# Nanobody variants against a MafI family immunity protein

The target is a MafI family immunity protein from Streptomycetaceae.

Target sequence: MTVDRGAVQASWNRTRNHLDAARAHLTGLANIDLSATLEFLEHNELELAFDCLVDLGHDLDLPLAFWQHLDRAAREMGLYSDALHTPHLTAADLCRRHLAAASEQERPPLTR

Starting nanobody, numbered sequentially along the chain: QLQLVESGGGLVQPGGSLRLSCEASGFISDDDPNGWYRQAPGKQRELVAFIFSDGKTYYADSVKGRFTISRDNAKNTVYLQMNSLRPEDTAIYYCATSVGGRESPRGLKHYWGKGTPVTVSS

This is the structural model for those sequences.
Amino acid sequence: MTVDRGAVQASWNRTRNHLDAARAHLTGLANIDLSATLEFLEHNELELAFDCLVDLGHDLDLPLAFWQHLDRAAREMGLYSDALHTPHLTAADLCRRHLAAASEQERPPLTR
Amino acid sequence: QLQLVESGGGLVQPGGSLRLSCEASGFISDDDPNGWYRQAPGKQRELVAFIFSDGKTYYADSVKGRFTISRDNAKNTVYLQMNSLRPEDTAIYYCATSVGGRESPRGLKHYWGKGTPVTVSS
């Protein structure tokens, strides 16, 4: 029953830091509404804030760092290993796909 | 263990209406946040509507003015009223809820239903 609340709070803080860093890539972009993301963060709905950021970002040409921060948040929250996570495609799965695509774009091309 | 069962999906013509229900088979608090998601084949799961613990609501832009989320605490049921349905609303719709007082690395723990399919087609 007893959970280490200091460890949980530290985990939430790390996740929020990564979500904030990802969110910063969207700040100031035209036609991007971050109000839902901020509301979910205020209510400690970290997974839903993550979902919002993936949804806002998946149609944009965002840098690797955006997806790296979302990936780190997903790892902290255990989103990749959740056996109870049904249905089929989740925001975490989409984040991994975008991270992989962004990583391939940053690889130097083969010379010659 | 908390389980959520969605119902009310089906085949409907464009312009039609459906009401989805999400019934909890365990304890659910009046204050527990609740949401509806949808996922079309090959697409990311999309948050459609959400009701926060303080009663504030959120709707995706694609459904604003057409969908309404509501809660009937006497029945432990959350509804999604879907009006003016369009073919792009075709998806499996999932109910999800956060349970207050449960803590995890995700903040509040989310529980998901199995989904109810909605097809909007002539």
């Amino acid at each position: 029953m007893t959970v280490d609340r200091g460890a949980v709070q530290a985990s939430w803080n790390r996740t929020r830091n990564h979500l904030d860093a990802a969110r910063a890539h969207l700040t100031g972009l035209a036609n991007i509404d971050l109000s839902a993301t901020l509301e979910f963060l205020e209510h400690n709905e970290l997974e839903l804030a993550f979902d919002c950021l993936v949804d806002l970002g998946h149609d944009l040409d965002l840098p690797l760092a955006f997806w790296q921060h979302l990936d780190r948040a997903a790892r902290e929250m255990g989103l990749y290993s959740d056996a109870l996570h049904t249905p089929h495609l989740t925001a975490a799965d989409l984040c991994r796909r975008h991270l992989a695509a962004a990583s391939e774009q940053e690889r130097p091309p083969l010379t010659r | 263990q908390l389980q959520l069962v969605e119902s009310g999906g089906g085949l409907v013509q464009p312009g039609g209406s459906l009401r989805l229900s999400c019934e909890a088979s365990g304890f659910i608090s009046d204050d527990d946040p609740n949401g509806w998601y949808r996922q079309a084949p090959g697409k990311q799961r999309e948050l459609v509507a959400f009701i926060f613990s303080d009663g504030k609501t959120y709707y995706a832009d694609s459904v604003k003015g057409r969908f309404t989320i509501s809660r009937d605490n006497a029945k432990n049921t959350v509804y999604l009223q879907m009006n003016s349905l369009r073919p792009e609303d075709t998806a499996i719709y999932y109910c999800a809820t956060s349970v207050g007082g449960r803590e995890s690395p995700r903040g509040l723990k989310h529980y998901w239903g199995k989904g109810t399919p909605v097809t909007v087609s002539s």

All structures and binding effects described here are computed, and none is measured.

## CDR2 and the CDR3 loop

The first mutant carries F52V in CDR2, where the binder's F52 rests against target E39, F40 and H43. Its predicted association with the target is strongly disfavored relative to the starting design, which remains the parent. The mutant has no reliable modelled pose, but valine is probably too short to cover the patch that the ring spans.

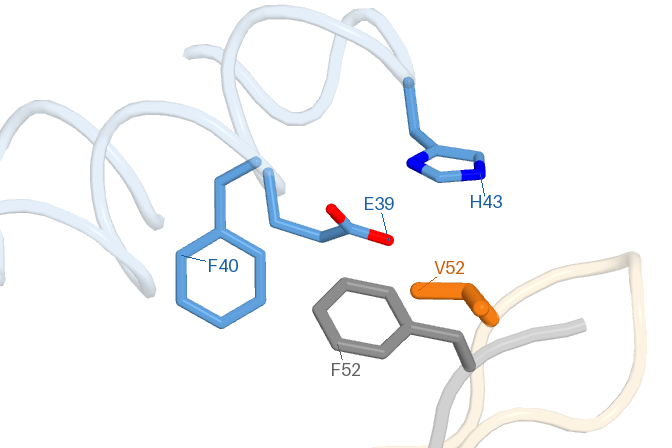
F52V beside target E39, F40 and H43, with the old side chain in gray, the new one in orange and target residues in blue. Here and below, any dashes link polar atoms that lie close in one sampled model; the text goes by what most predictions agree on, which may be fewer bonds.

F50T replaces a second CDR2 ring, which lies against target F40 and L48. The modelled complex seems more loosely bound, and its geometry is uncertain. A small, polar threonine is likely a poor partner for these hydrophobic side chains.

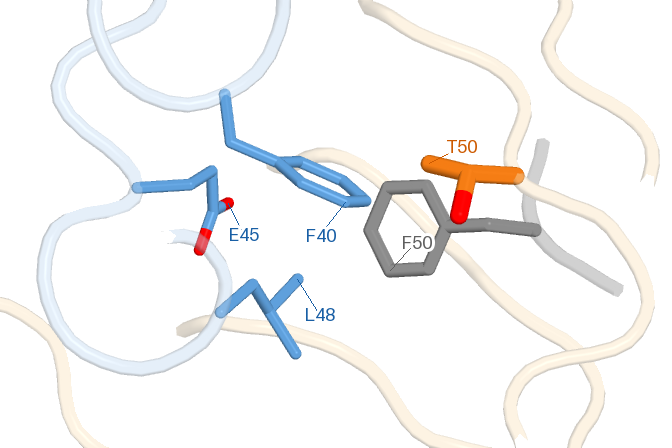
F50T with target F40, E45 and L48.

F50I changes the same contact with target F40 and L48 and comes with G107V in CDR3, where glycine grazes target W12 and N44. The pair is predicted to be neutral for binding and is not kept. In a shifted pose, binder I50 and P33 meet target E45, binder P105 meets target W12, and V107 brushes target M77. Isoleucine may preserve enough nonpolar bulk, although the second mutation and the new contacts could also compensate.

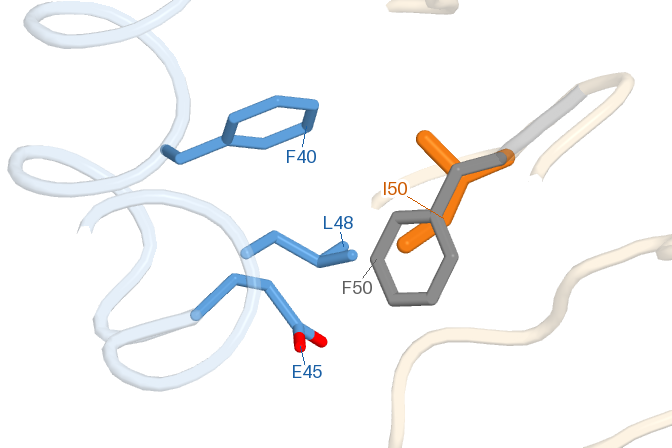
F50I with target F40, E45 and L48, the parent overlaid on the new pose.

The next mutant combines F52V with K56S, replacing both the ring against target E39, F40 and H43 and the CDR2 lysine that forms a salt bridge with E39. The computed result is a loss, with no dependable pose. The contacts do not explain why the loss is smaller than with F52V alone.

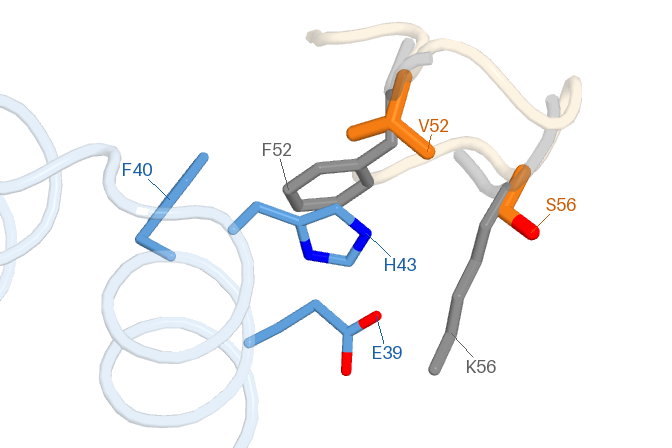
F52V and K56S laid onto the parent's pose, with target E39, F40 and H43.

R106L replaces a CDR3 arginine that lies against target M77, hydrogen-bonds to its backbone and forms a salt bridge with target D82. Predicted association is on par with the parent, which is retained. Leucine only skims M77, but the binder moves so that its H110 contacts and hydrogen-bonds to target H88, possibly offsetting the lost interactions.

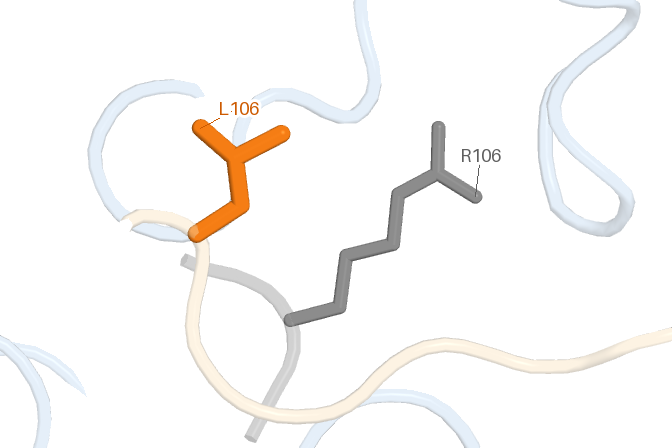
R106L, with the parent overlaid on the new pose and no target residue near enough to draw.

S104L and G107Y alter two CDR3 residues: the serine makes a backbone hydrogen bond to target W12, and the glycine lightly touches target W12 and N44. The modelled complex seems just as tightly bound, and neither mutation is kept. After a shift in pose, L104 grazes target N44 and Y107 grazes target V8, so the added bulk appears to find little surface to bury.

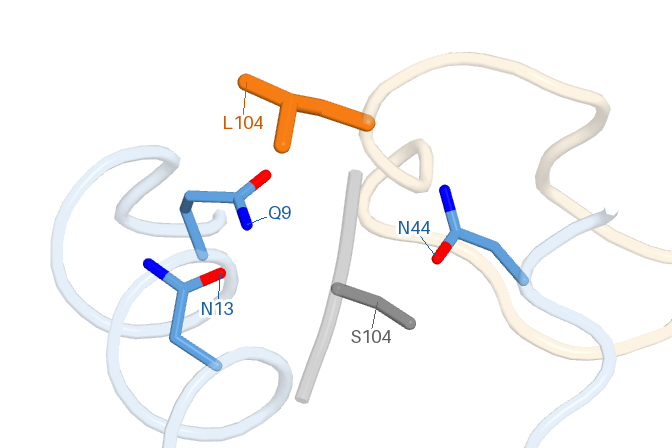
S104L with target Q9, N13 and N44, the parent overlaid on the new pose.

F52Y adds a hydroxyl to the CDR2 ring that sits against target E39, F40 and H43. The mutation is predicted to be unfavorable for binding. No pose can be assigned with confidence, but the result suggests that aromaticity alone is insufficient. The hydroxyl may crowd the site or be buried without a partner.

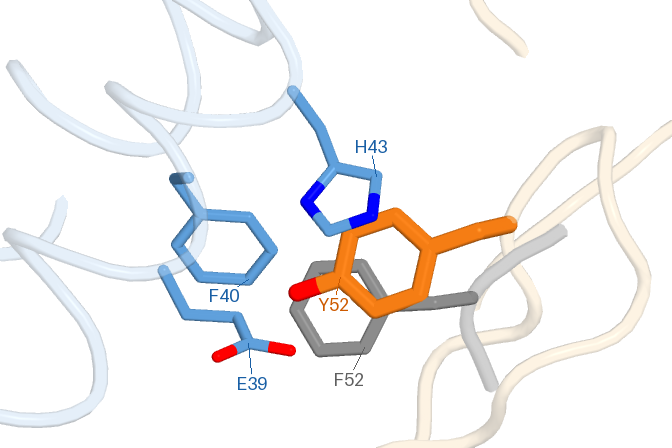
F52Y with target E39, F40 and H43.

F50N and F52M replace both CDR2 phenylalanines, which together cover target E39, F40, H43 and L48. The binding prediction is a loss, and the new contacts are unresolved. Neither mutation is isolated, although a polar asparagine and a flexible methionine plausibly fit this surface less well than two rigid, nonpolar rings.

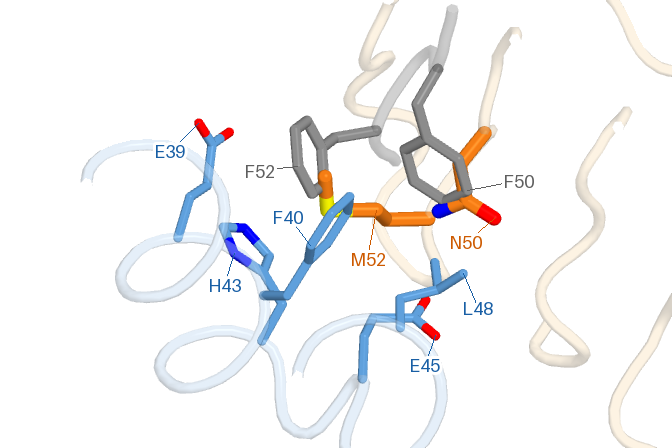
F50N and F52M with target E39, F40, H43, E45 and L48.

S98N and P105M lie in CDR3, where the serine hydrogen-bonds to target E45 and the proline makes glancing contact with target S11, W12 and M77. Computed association is level with the parent, which stays in place. The pose shifts, with N98 still hydrogen-bonded to E45 and M105 lacking a persistent partner. One polar side chain apparently substitutes for another at position 98.

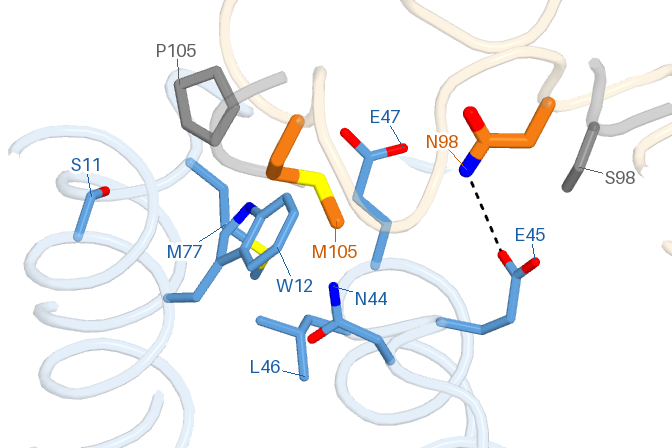
S98N and P105M with target S11, W12, N44, E45, L46, E47 and M77.

S98R and P105V vary the same hydrogen bond to target E45 and the same light contacts with target S11, W12 and M77. The complex is predicted to be about as tightly bound, and the pair is not adopted. R98 forms a salt bridge with E45, V105 makes no lasting contact, and a change of pose takes binder D54 away from the like charge of target E39. The contacts do not explain why these seemingly helpful changes in charge bring no net gain.

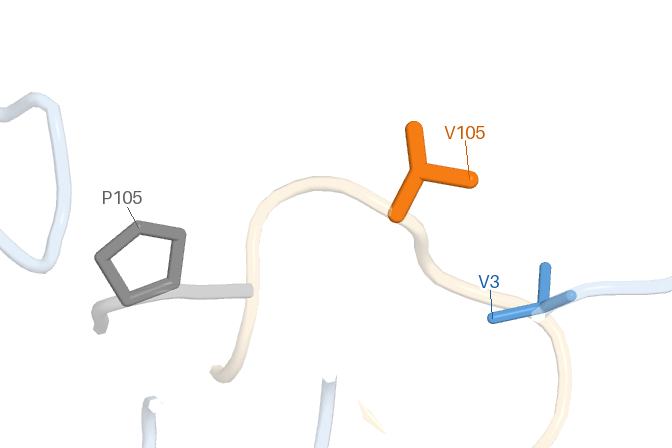
P105V with target V3, the parent overlaid on the new pose.

F52Q puts an amide in place of the ring against target E39, F40 and H43. It is predicted to be strongly unfavorable for binding and yields no trustworthy pose. Taken with the valine, tyrosine and methionine mutants, this suggests that the site prefers both the shape and the nonpolar character of phenylalanine.

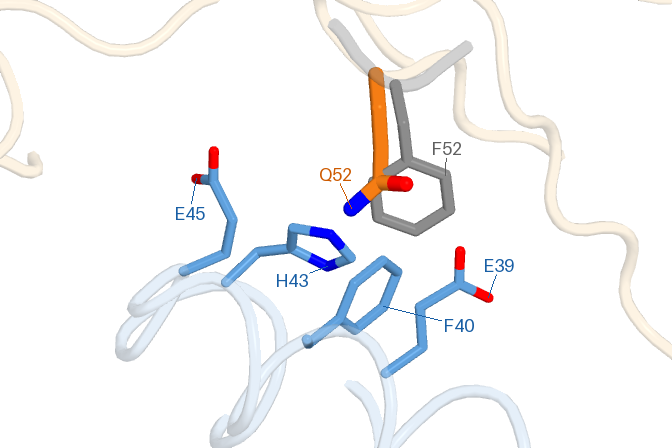
F52Q with target E39, F40, H43 and E45.

## The edge of CDR2 and the middle of CDR3

D54N removes the CDR2 negative charge near target E39, while R102W replaces a CDR3 arginine that has no stable target contact. The computed result is a gain, and this mutant becomes the parent. N54 lightly touches target E39 and H43, and W102 lies across V3, R5, V8, Q9 and W12, in and beside the target's first helix. Relief of charge repulsion and burial of the large indole ring are both plausible causes, and their shares cannot be separated.

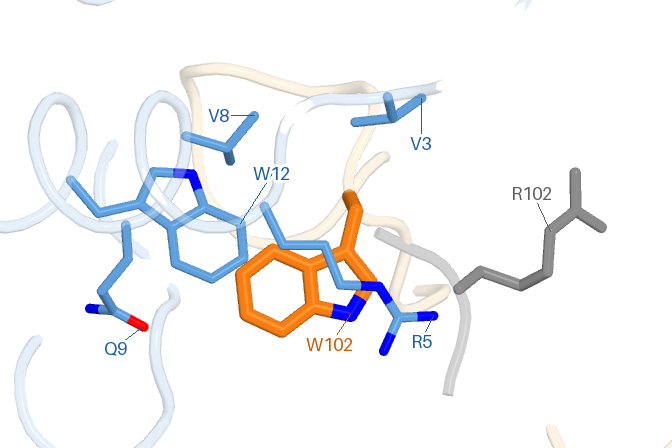
R102W with target V3, R5, V8, Q9 and W12, the earlier binder overlaid on the new pose.

R106Q and H110R are both in CDR3. In the new parent, R106 contacts target E47, M77 and L79, forms salt bridges with E47 and D82, and hydrogen-bonds to the backbones of L46, M77 and G78. Binder H110 hydrogen-bonds to target E45 and rests on L48. The mutant's predicted association is disfavored relative to the parent. Q106 keeps the bonds to target L46 and M77 but loses both salt bridges and the contacts with G78 and L79. R110 trades the E45 hydrogen bond for a salt bridge with target E47. That bridge probably fails to make up for the losses, though neither mutation is tested alone.

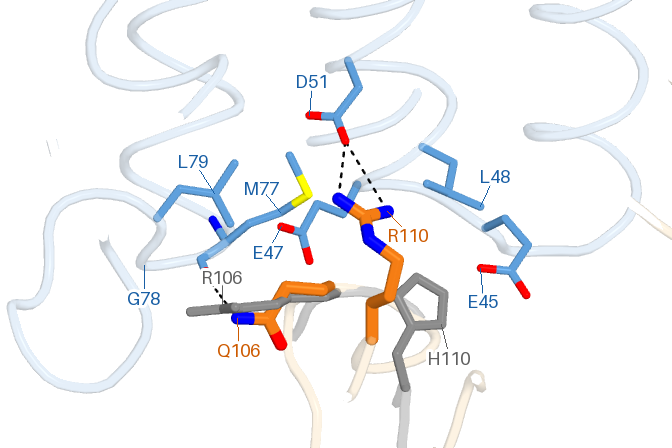
R106Q and H110R with target E45, E47, L48, D51, M77, G78 and L79.

## The target loop at N44 and E45

L108R replaces a CDR3 leucine that lies against target N44 and E45 and shares a backbone hydrogen bond with N44. The modelled complex seems more tightly bound, and the mutation is carried forward. Arginine stays against both residues and adds a salt bridge with E45, although the backbone bond is no longer seen. Its long aliphatic stem likely stands in for leucine while its charged tip complements the carboxylate.

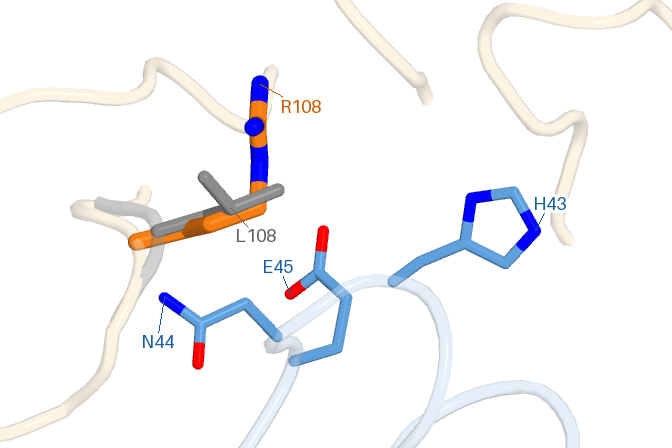
L108R with target H43, N44 and E45.

G107K changes the neighboring glycine, which in this parent makes a backbone hydrogen bond to target N44. The mutation is predicted to be highly unfavorable for binding, and the binder cannot be placed reliably. Lysine may crowd the target loop or distort the CDR3 backbone. Valine and tyrosine are tolerated here in double mutants of the starting design, both with shifted poses, so the penalty may be specific to lysine or to the present fit of CDR3.

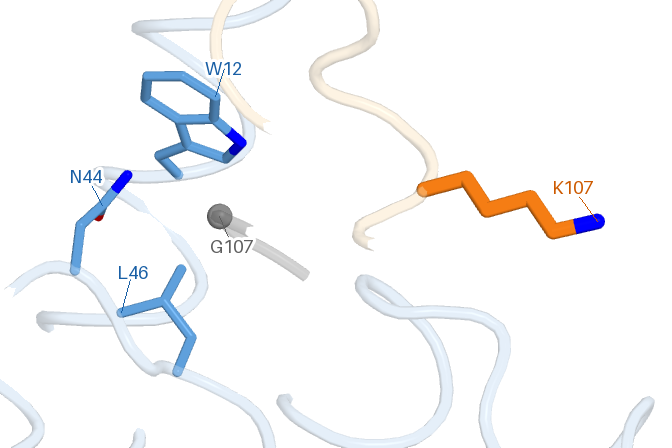
G107K laid onto the parent's pose, with target W12, N44 and L46.

P33H replaces a CDR1 proline that only just reaches target E45. The binding prediction is a gain, and the mutant becomes the parent. H33 settles against target H43 and E45 and hydrogen-bonds to E45. The imidazole probably helps by extending the contact surface and giving the carboxylate another donor.

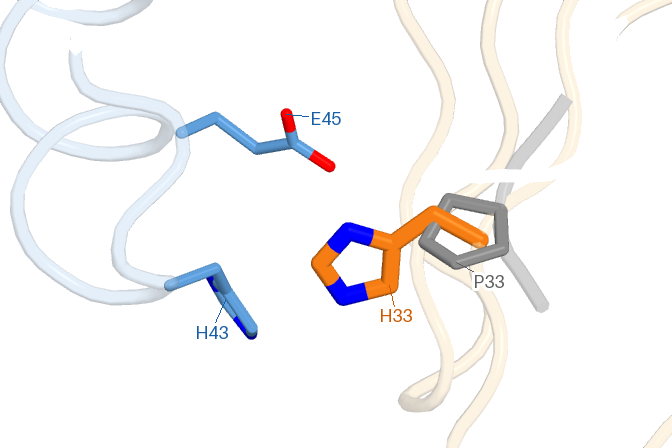
P33H with target H43 and E45.

S98I and R108Q change two CDR3 partners of target E45. The serine hydrogen-bonds to it, and the arginine forms a salt bridge with it while also contacting target N44. Predicted association is strongly disfavored relative to the parent, which is retained, and no reliable pose emerges. The isoleucine side chain cannot donate a hydrogen bond and glutamine has no charge, so poorer pairing with E45 is a likely cause, though it cannot be assigned to either mutation alone.

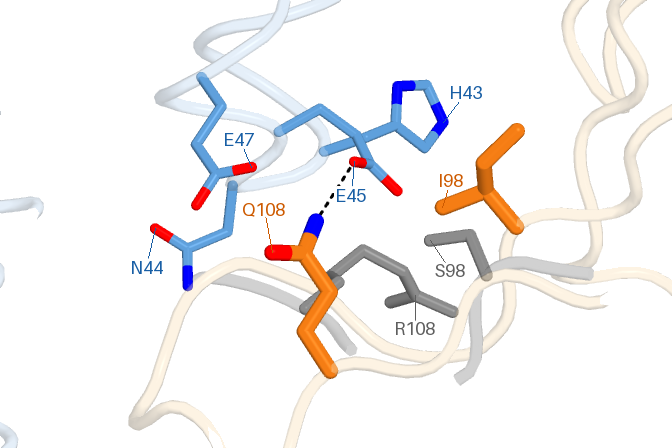
S98I and R108Q with target H43, N44, E45 and E47.

## The interface as a whole

The best design carries P33H, D54N, R102W and L108R. It is predicted to bind far better than the starting nanobody, and its interface is modelled with confidence.

Final sequence: QLQLVESGGGLVQPGGSLRLSCEASGFISDDDHNGWYRQAPGKQRELVAFIFSNGKTYYADSVKGRFTISRDNAKNTVYLQMNSLRPEDTAIYYCATSVGGWESPRGRKHYWGKGTPVTVSS

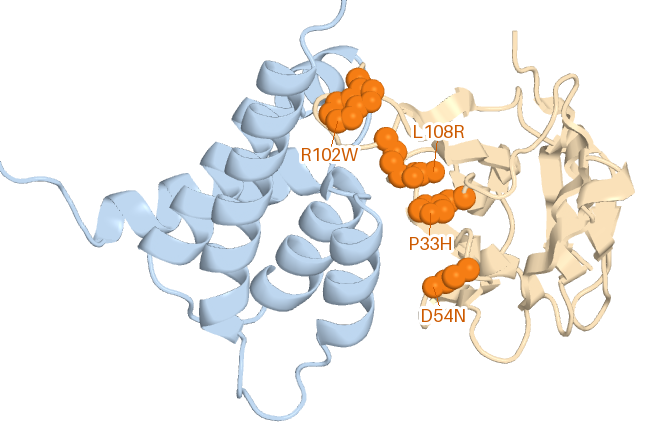
The final complex, with the target in pale blue, the binder in pale orange and side chains that differ from the start as orange spheres.

The predictions favor a binder that covers target F40 and L48 with nonpolar side chains. Binder F52 is preferred over every replacement tried, and position 50 appears to need hydrophobic bulk. Binder L47 and Y58 extend this patch, while K56 pairs with target E39. A neutral residue at binder position 54 and a tryptophan at 102, against target R5, V8 and W12, are favored as a pair.

Around target E45, the predictions favor hydrogen-bond donors and positive charge, supplied by binder H33, S98, R108 and H110. Binder R106 links the acidic target residues E47 and D82, and G107 bonds through the backbone to target N44. The changes to avoid, on these predictions, are replacing F52, placing a small polar residue at 50, introducing lysine at 107, combining R106Q with H110R, and removing the donor at 98 together with the charge at 108.